Editing a nanobody against a RelE/ParE family toxin

The target was a type II toxin-antitoxin system RelE/ParE family toxin from Pseudomonadota.

Target sequence: MAEEDLLCILEFIGEDDPDAALALVQMIREKVEGLRVRPRLYRAGRVSGTREMVVHHNYIVVYSIDADVVEILNVKHARQEWP

Starting nanobody, numbered sequentially along the chain: EVQLLESGGGEVQPGGSLRLSCAASGFSIDDADMSWYRQAPGKQREWVSTIFRGGLTLYAESVKGRFTISRDNAKNTLYLQMSSLRAEDTAVYYCAAIKEISFRAPIGGPPKYEYWGQGTLVTVKP

Structure prediction before any mutation:
């Protein structure tokens, strides 16, 4: 779940660099809200039916578009193994 | 209409304590990430602390262990408990709300998600 992914990232970064953790969350929030205006801006993701948006510090937002709804599926580090 | 109204500022001696309040209206604070920022005269605004949905808290290193952020959902009010105050804590303190990240939402969503209060002055005497 994207919310759980984000909380894990916040806890991990926040222990060592709370300012960086906050900045990352704010960047992700801004980028995610932008998808609601331009949902097809980013190319298809590694999982069929998804798209990937690269965010600051090598984080990837995985999302899908379904019937005029944007759904944020996951937030992953670029070097993290997934699916 | 979203409003954030800070209170509780004042003058205090070094080592003293103050509790700041931020009364919110127009939205529920448990639906937002709530933050405190401060701005000392002639300096840039700096982040102090955030409480996220779900209760996770983060603190700037300069205040960690001295300040505690909390909220009372029944009163729709954010708090900052400040202790062991120092001269460098003198600033105007601002409450800020950033509404929940919309993880599933219609295309063309709401136009504004960030709100700020007017600030409350905290002065720590020399």
């Amino acid at each position: 779940m994207a919310e759980e992914d984000l909380l894990c990232i916040l806890e991990f970064i926040g222990e060592d660099d709370p300012d960086a953790a906050l900045a990352l969350v704010q960047m992700i929030r801004e980028k995610v809200e932008g998808l609601r205006v331009r949902p097809r801006l980013y190319r298809a993701g590694r999982v069929s039916g998804t798209r990937e948006m690269v965010v600051h510090h090598n984080y990837i937002v995985v999302y899908s578009i379904d019937a005029d709804v944007v759904e944020i599926l996951n937030v992953k580090h670029a070097r993290q193994e997934w699916p | 209409e979203v409003q954030l109204l800070e209170s509780g500022g004042g003058e205090v001696q070094p080592g003293g304590s103050l509790r700041l309040s931020c009364a919110a209206s127009g939205f529920s604070i448990d639906d937002a990430d709530m933050s405190w920022y401060r701005q000392a005269p002639g300096k840039q605004r700096e982040w102090v602390s955030t409480i996220f949905r779900g209760g996770l808290t983060l603190y700037a290193e300069s205040v960690k262990g001295r300040f505690t952020i909390s909220r009372d959902n029944a009163k729709n009010t954010l708090y900052l408990q400040m202790s062991s105050l120092r001269a460098e804590d003198t600033a105007v303190y601002y409450c800020a709300a950033i509404k929940e990240i919309s993880f599933r939402a219609p295309i063309g969503g709401p136009p504004k998600y960030e709100y700020w209060g007017q600030g409350t002055l905290v002065t720590v005497k020399p």

All structures, and every rise or fall in binding, were computed rather than measured.

The first step changed binder Lys112 to Ser and Tyr113 to Lys in CDR3. Lys112 had no steady partner, while Tyr113 lay against target Arg29. The pair was flagged as a possible affinity gain and kept. Lys113 gave up that contact, but Ser112 hydrogen-bonded to target Glu33, which may have outweighed the loss.

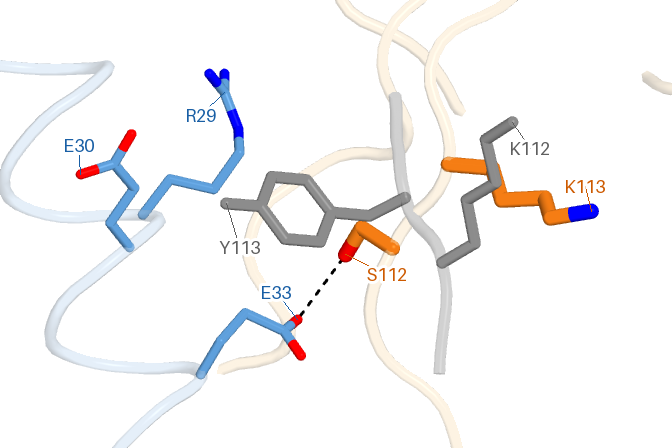
Lys112 to Ser and Tyr113 to Lys near target Arg29 and Glu33, with old side chains gray, new ones orange and target residues blue. Dashes in these pictures mark polar contacts in a single prediction; the text counts only contacts that most of the models share.

Next came Phe103 to Trp and Ala105 to Leu in CDR3. Phe103 touched target Ala2, Glu3 and Ile72, and Ala105 touched target Arg36. Against the best design so far, predicted binding was better, and both edits stayed. With backbone hydrogen bonds intact, Trp103 added target Leu6, and Leu105 added packing against target Val32, Val70 and Ile72. The larger side chains probably buried more hydrophobic surface.

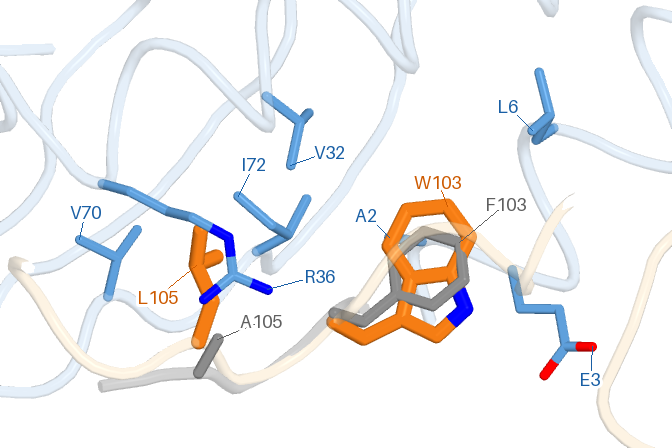
Phe103 to Trp and Ala105 to Leu near target Leu6, Val32, Val70 and Ile72.

Phe52 to Lys in CDR2 was paired with Gly109 to Val in CDR3. Phe52 rested on target Leu7, Leu10 and Val25, while Gly109 grazed target Arg36. Predicted affinity was severely compromised, and the edits were dropped. No reliable complex emerged. A charge on that hydrophobic patch may have been costly, as may a stiffer loop.

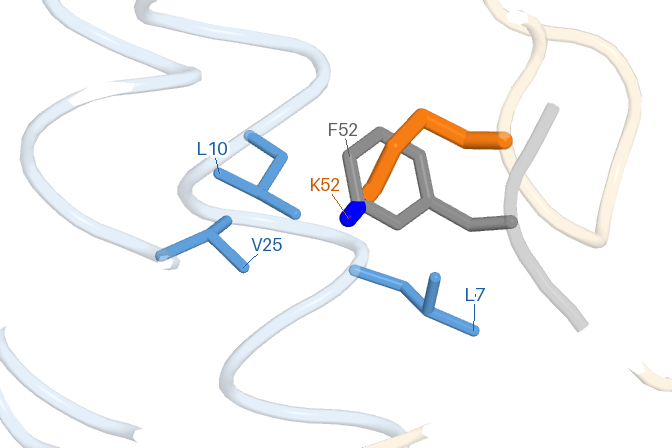
Phe52 to Lys near target Leu7, Leu10 and Val25.

In CDR3, Ile101 to Leu came with Pro110 to Gly. Ile101 met target Ile28, Arg29 and Val32, and Pro110 brushed target Arg36. Set against the best design so far, the variant was inferior in modelled binding and was discarded. The contacts hardly changed and did not explain the loss.

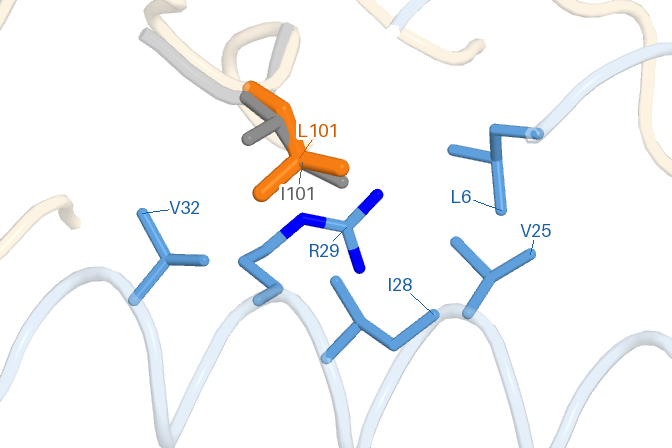
Ile101 to Leu near target Ile28, Arg29 and Val32.

The next step combined Phe52 to Arg with Ile98 to Val in CDR3. Phe52 covered target Leu7, Leu10 and Val25, and Ile98 touched target Arg29. The prediction flagged a large affinity loss, so neither was kept. The binder could not be placed with confidence, as with lysine at 52, again suggesting that this patch disfavored charge.

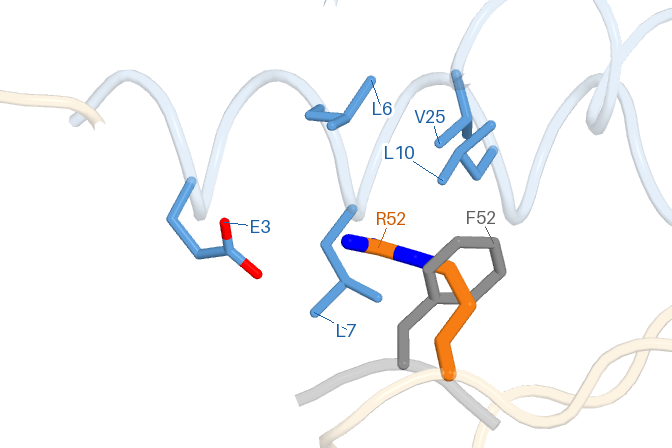
Phe52 to Arg near target Leu7, Leu10 and Val25.

Leu56 to Gly in CDR2 accompanied Ile101 to Phe. Leu56 lay along target Leu7, Leu10 and Glu11, and Ile101 along target Ile28, Arg29 and Val32. Computed binding was worse, and the pair was dropped. Phe101 exchanged target Ile28 for Glu33, while Gly56 only grazed target Leu7. Losing the leucine's packing may have outweighed contacts gained elsewhere.

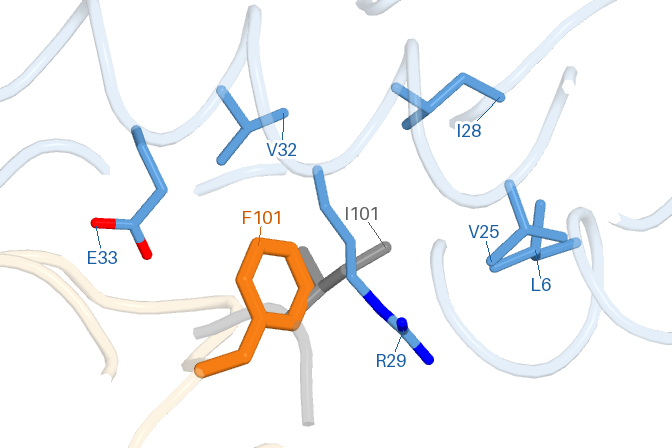
Ile101 to Phe near target Ile28, Arg29, Val32 and Glu33.

Leu58 to Phe in CDR2 was tried with Ile101 to Met. Leu58 touched target Ala21, and Ile101 touched target Ile28, Arg29 and Val32. Introduced together, the edits sharply reduced expected affinity and were discarded. Phe58 added target Leu10 and Gly14, while Met101 reached target Leu6 but left Ile28 and Val32. Crowding by the ring or a looser hold on that helix could have been responsible.

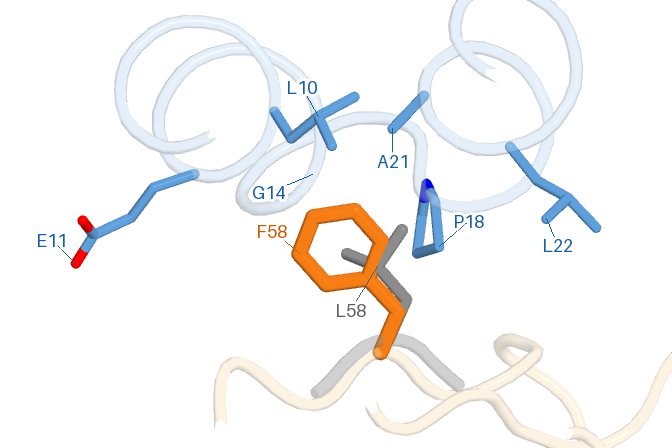
Leu58 to Phe near target Leu10, Gly14 and Ala21.

Leu58 to Phe, beside target Ala21, was then paired with Ile107 to Gly in CDR3. Ile107 nestled among target Pro39, Asp68, Val69 and Val70. This variant's predicted binding was inferior, and it was set aside. Phe58 again spread further. Gly107 made a backbone hydrogen bond to target Arg36 but lost the packing and the bond to target Asp68. Neighboring contacts went too, suggesting a shifted loop.

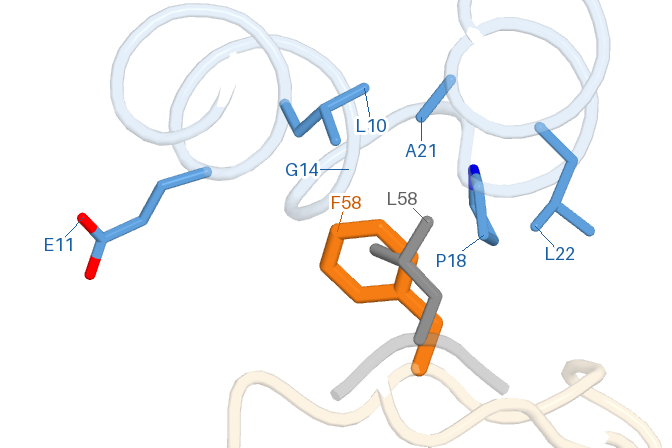
Leu58 to Phe near target Leu10, Gly14, Pro18 and Ala21.

Leu58 to Trp and Leu105 to Trp followed. Leu58 sat against target Ala21, and Leu105 among target Val32, Arg36, Val70 and Ile72. A large affinity loss was predicted, and both leucines stayed. There was no dependable model of the complex, perhaps because one or both sites lacked room for tryptophan.

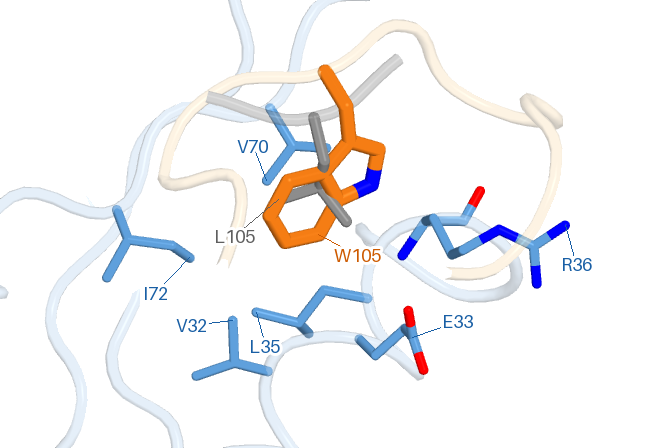
Leu105 to Trp near target Val32, Arg36, Val70 and Ile72.

Another step changed Ile107 to Trp and Ser112 to Asn. Ile107 contacted target Pro39 and Asp68 through Val70, while Ser112 bonded to target Glu33 through side chain and backbone. Modelled binding was far worse, and the pair was dropped. Trp107 reached target Arg40 but left Val69 and Val70, and Asn112 lost the backbone bond. Binder Leu105 also left target Ile72, so added bulk may have displaced the loop.

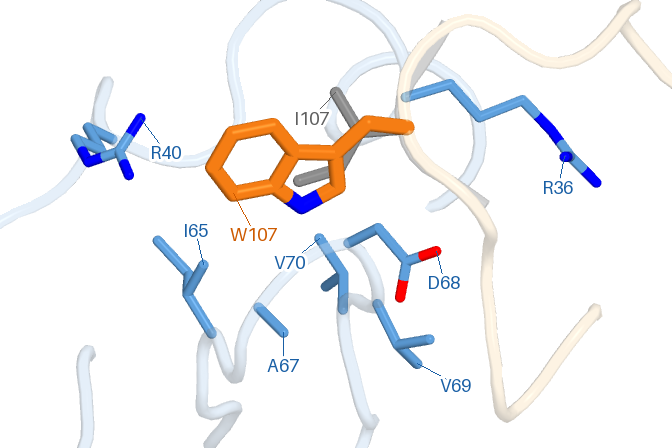
Ile107 to Trp near target Arg40, Asp68, Val69 and Val70.

Ile107 to Val, at that same site, came with Pro110 to Trp, where proline skimmed target Arg36. The edits lowered predicted affinity and were not kept. Trp110 gained a backbone hydrogen bond to that arginine, but Val107 no longer reached target Val69 and Val70. All replacements tried at 107 lost this packing, suggesting that isoleucine fitted best.

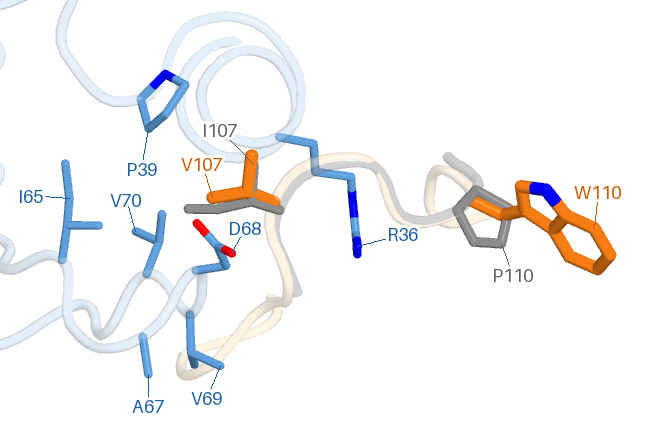
Ile107 to Val and Pro110 to Trp near target Arg36, Pro39, Val69 and Val70.

Leu56 to Ser was combined with Trp103 to Phe. Leu56 covered target Leu7, Leu10 and Glu11, and Trp103 covered target Ala2, Glu3, Leu6 and Ile72. Beside the best design so far, the variant was computed to bind less well and was discarded. Ser56 traded its packing for a hydrogen bond to target Glu11, and Phe103 lost target Leu6. Both probably buried less hydrophobic surface.

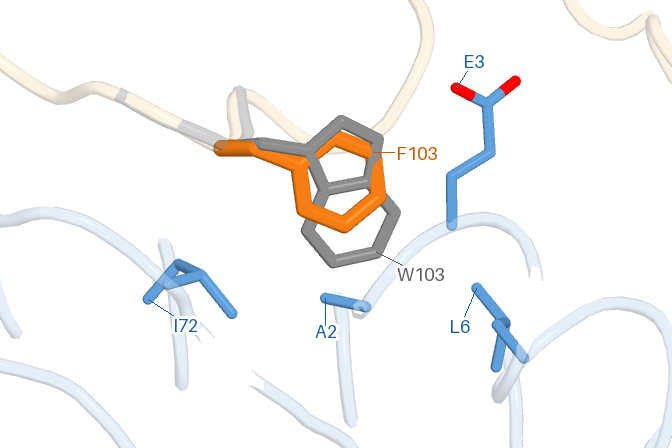
Trp103 to Phe near target Ala2, Glu3, Leu6 and Ile72.

Glu100 to Gly altered a CDR3 residue with no lasting target contact. It was flagged as a possible affinity gain and carried forward. Gly100 only brushed target Arg29, too little to explain the result. Glycine may have eased the loop's shape, or removed a charge unfavorable near an acidic target.

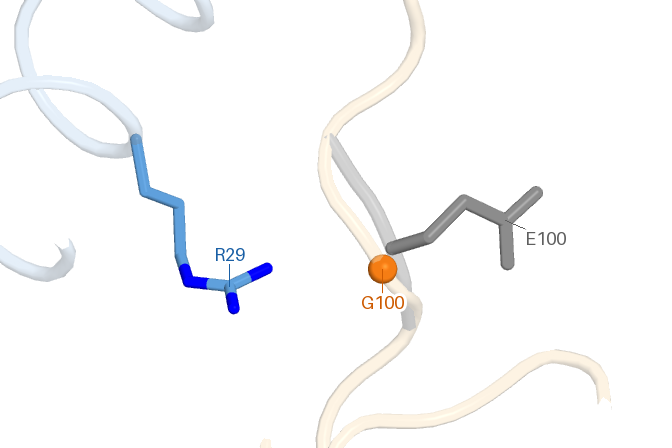
Glu100 to Gly near target Arg29.

Ile98 to Val was then made alone, where isoleucine leaned on target Arg29. Predicted binding was about equivalent, and isoleucine stayed. Val98 held the same contact, so the extra methyl group seemed dispensable. This pointed to Phe52 to Arg as the likely cause of their earlier joint loss.

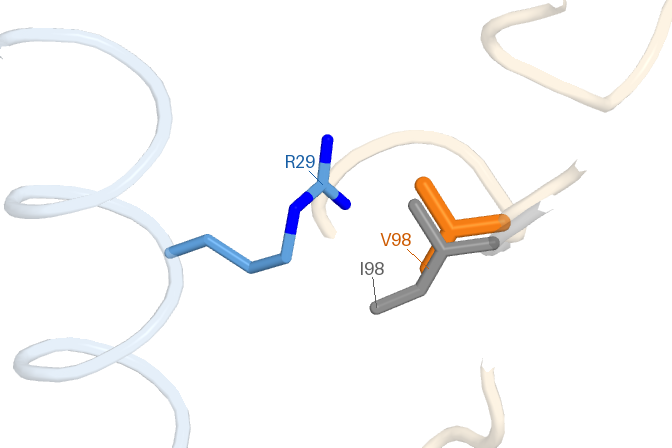
Ile98 to Val near target Arg29.

Asp33 to Trp in CDR1 came with Ile101 to Phe. Asp33 formed a salt bridge with target Arg29, and Ile101 now touched target Ile28 and Arg29. Together they greatly improved predicted affinity and were kept. Trp33 lay on target Val25 and Arg29, and Phe101 on target Arg29, Val32 and Glu33, while binder Phe52 and Trp103 gained contacts. Aromatic rings pack well against arginine, which may have more than repaid the lost salt bridge, though neither edit was tested alone.

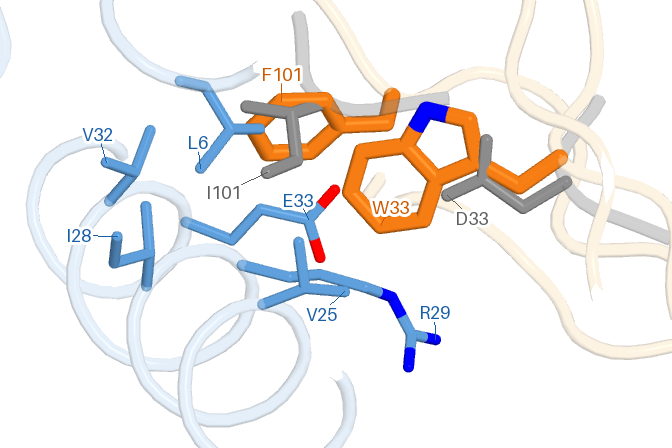
Asp33 to Trp and Ile101 to Phe near target Val25, Arg29, Val32 and Glu33.

Pro111 to Val was paired with Ser112 to His in CDR3. Pro111 rested on target Arg36, and Ser112 hydrogen-bonded to target Arg29 and Glu33. The variant's modelled binding was inferior, and it was dropped. Val111 added target Glu33, while His112 kept the bonds to it but only packed against target Arg29. Losing that hydrogen bond, or proline's rigidity, may have mattered.

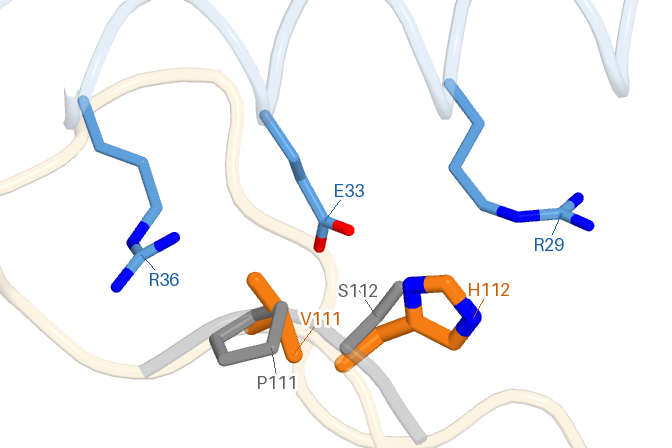
Pro111 to Val and Ser112 to His near target Arg29, Glu33 and Arg36.

The best design overall carried Asp33 to Trp, Glu100 to Gly, Ile101 to Phe, Phe103 to Trp, Ala105 to Leu, Lys112 to Ser and Tyr113 to Lys. Its interface was confidently modelled, and its predicted binding was far better than at the start.

Final sequence: EVQLLESGGGEVQPGGSLRLSCAASGFSIDDAWMSWYRQAPGKQREWVSTIFRGGLTLYAESVKGRFTISRDNAKNTLYLQMSSLRAEDTAVYYCAAIKGFSWRLPIGGPPSKEYWGQGTLVTVKP

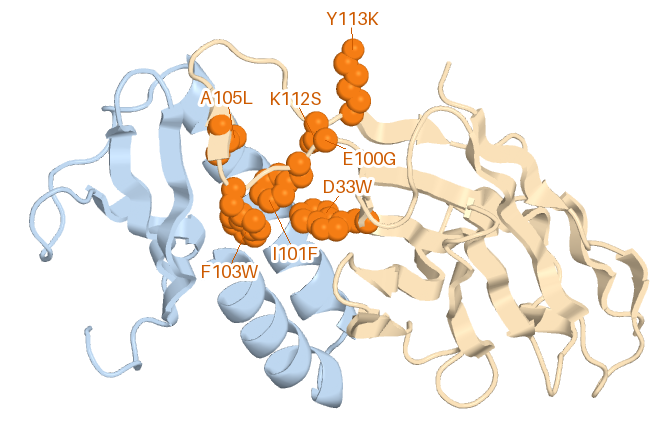
The whole final complex, with the target pale blue, the binder pale orange and side chains that differ from the start as orange spheres.

The predictions favored hydrophobic cover for the target's helices: binder Phe52 and Leu56 over target Leu7 and Leu10, and the aromatic pair Trp33 and Phe101 around target Arg29. In CDR3 they favored a large ring at 103, leucine at 105 and isoleucine at 107, with backbone hydrogen bonds to target Ile72, Val70 and Asp68 respectively. Glycine suited binder position 100, and a small, hydrogen-bonding serine suited 112 beside target Glu33. Because most edits came in pairs, the warnings were less certain for any one position, but the predictions disfavored positive charge at binder position 52, small residues at 56, aromatic rings at 58, tryptophan at 105, larger residues at 112, and either shrinking or enlarging 107.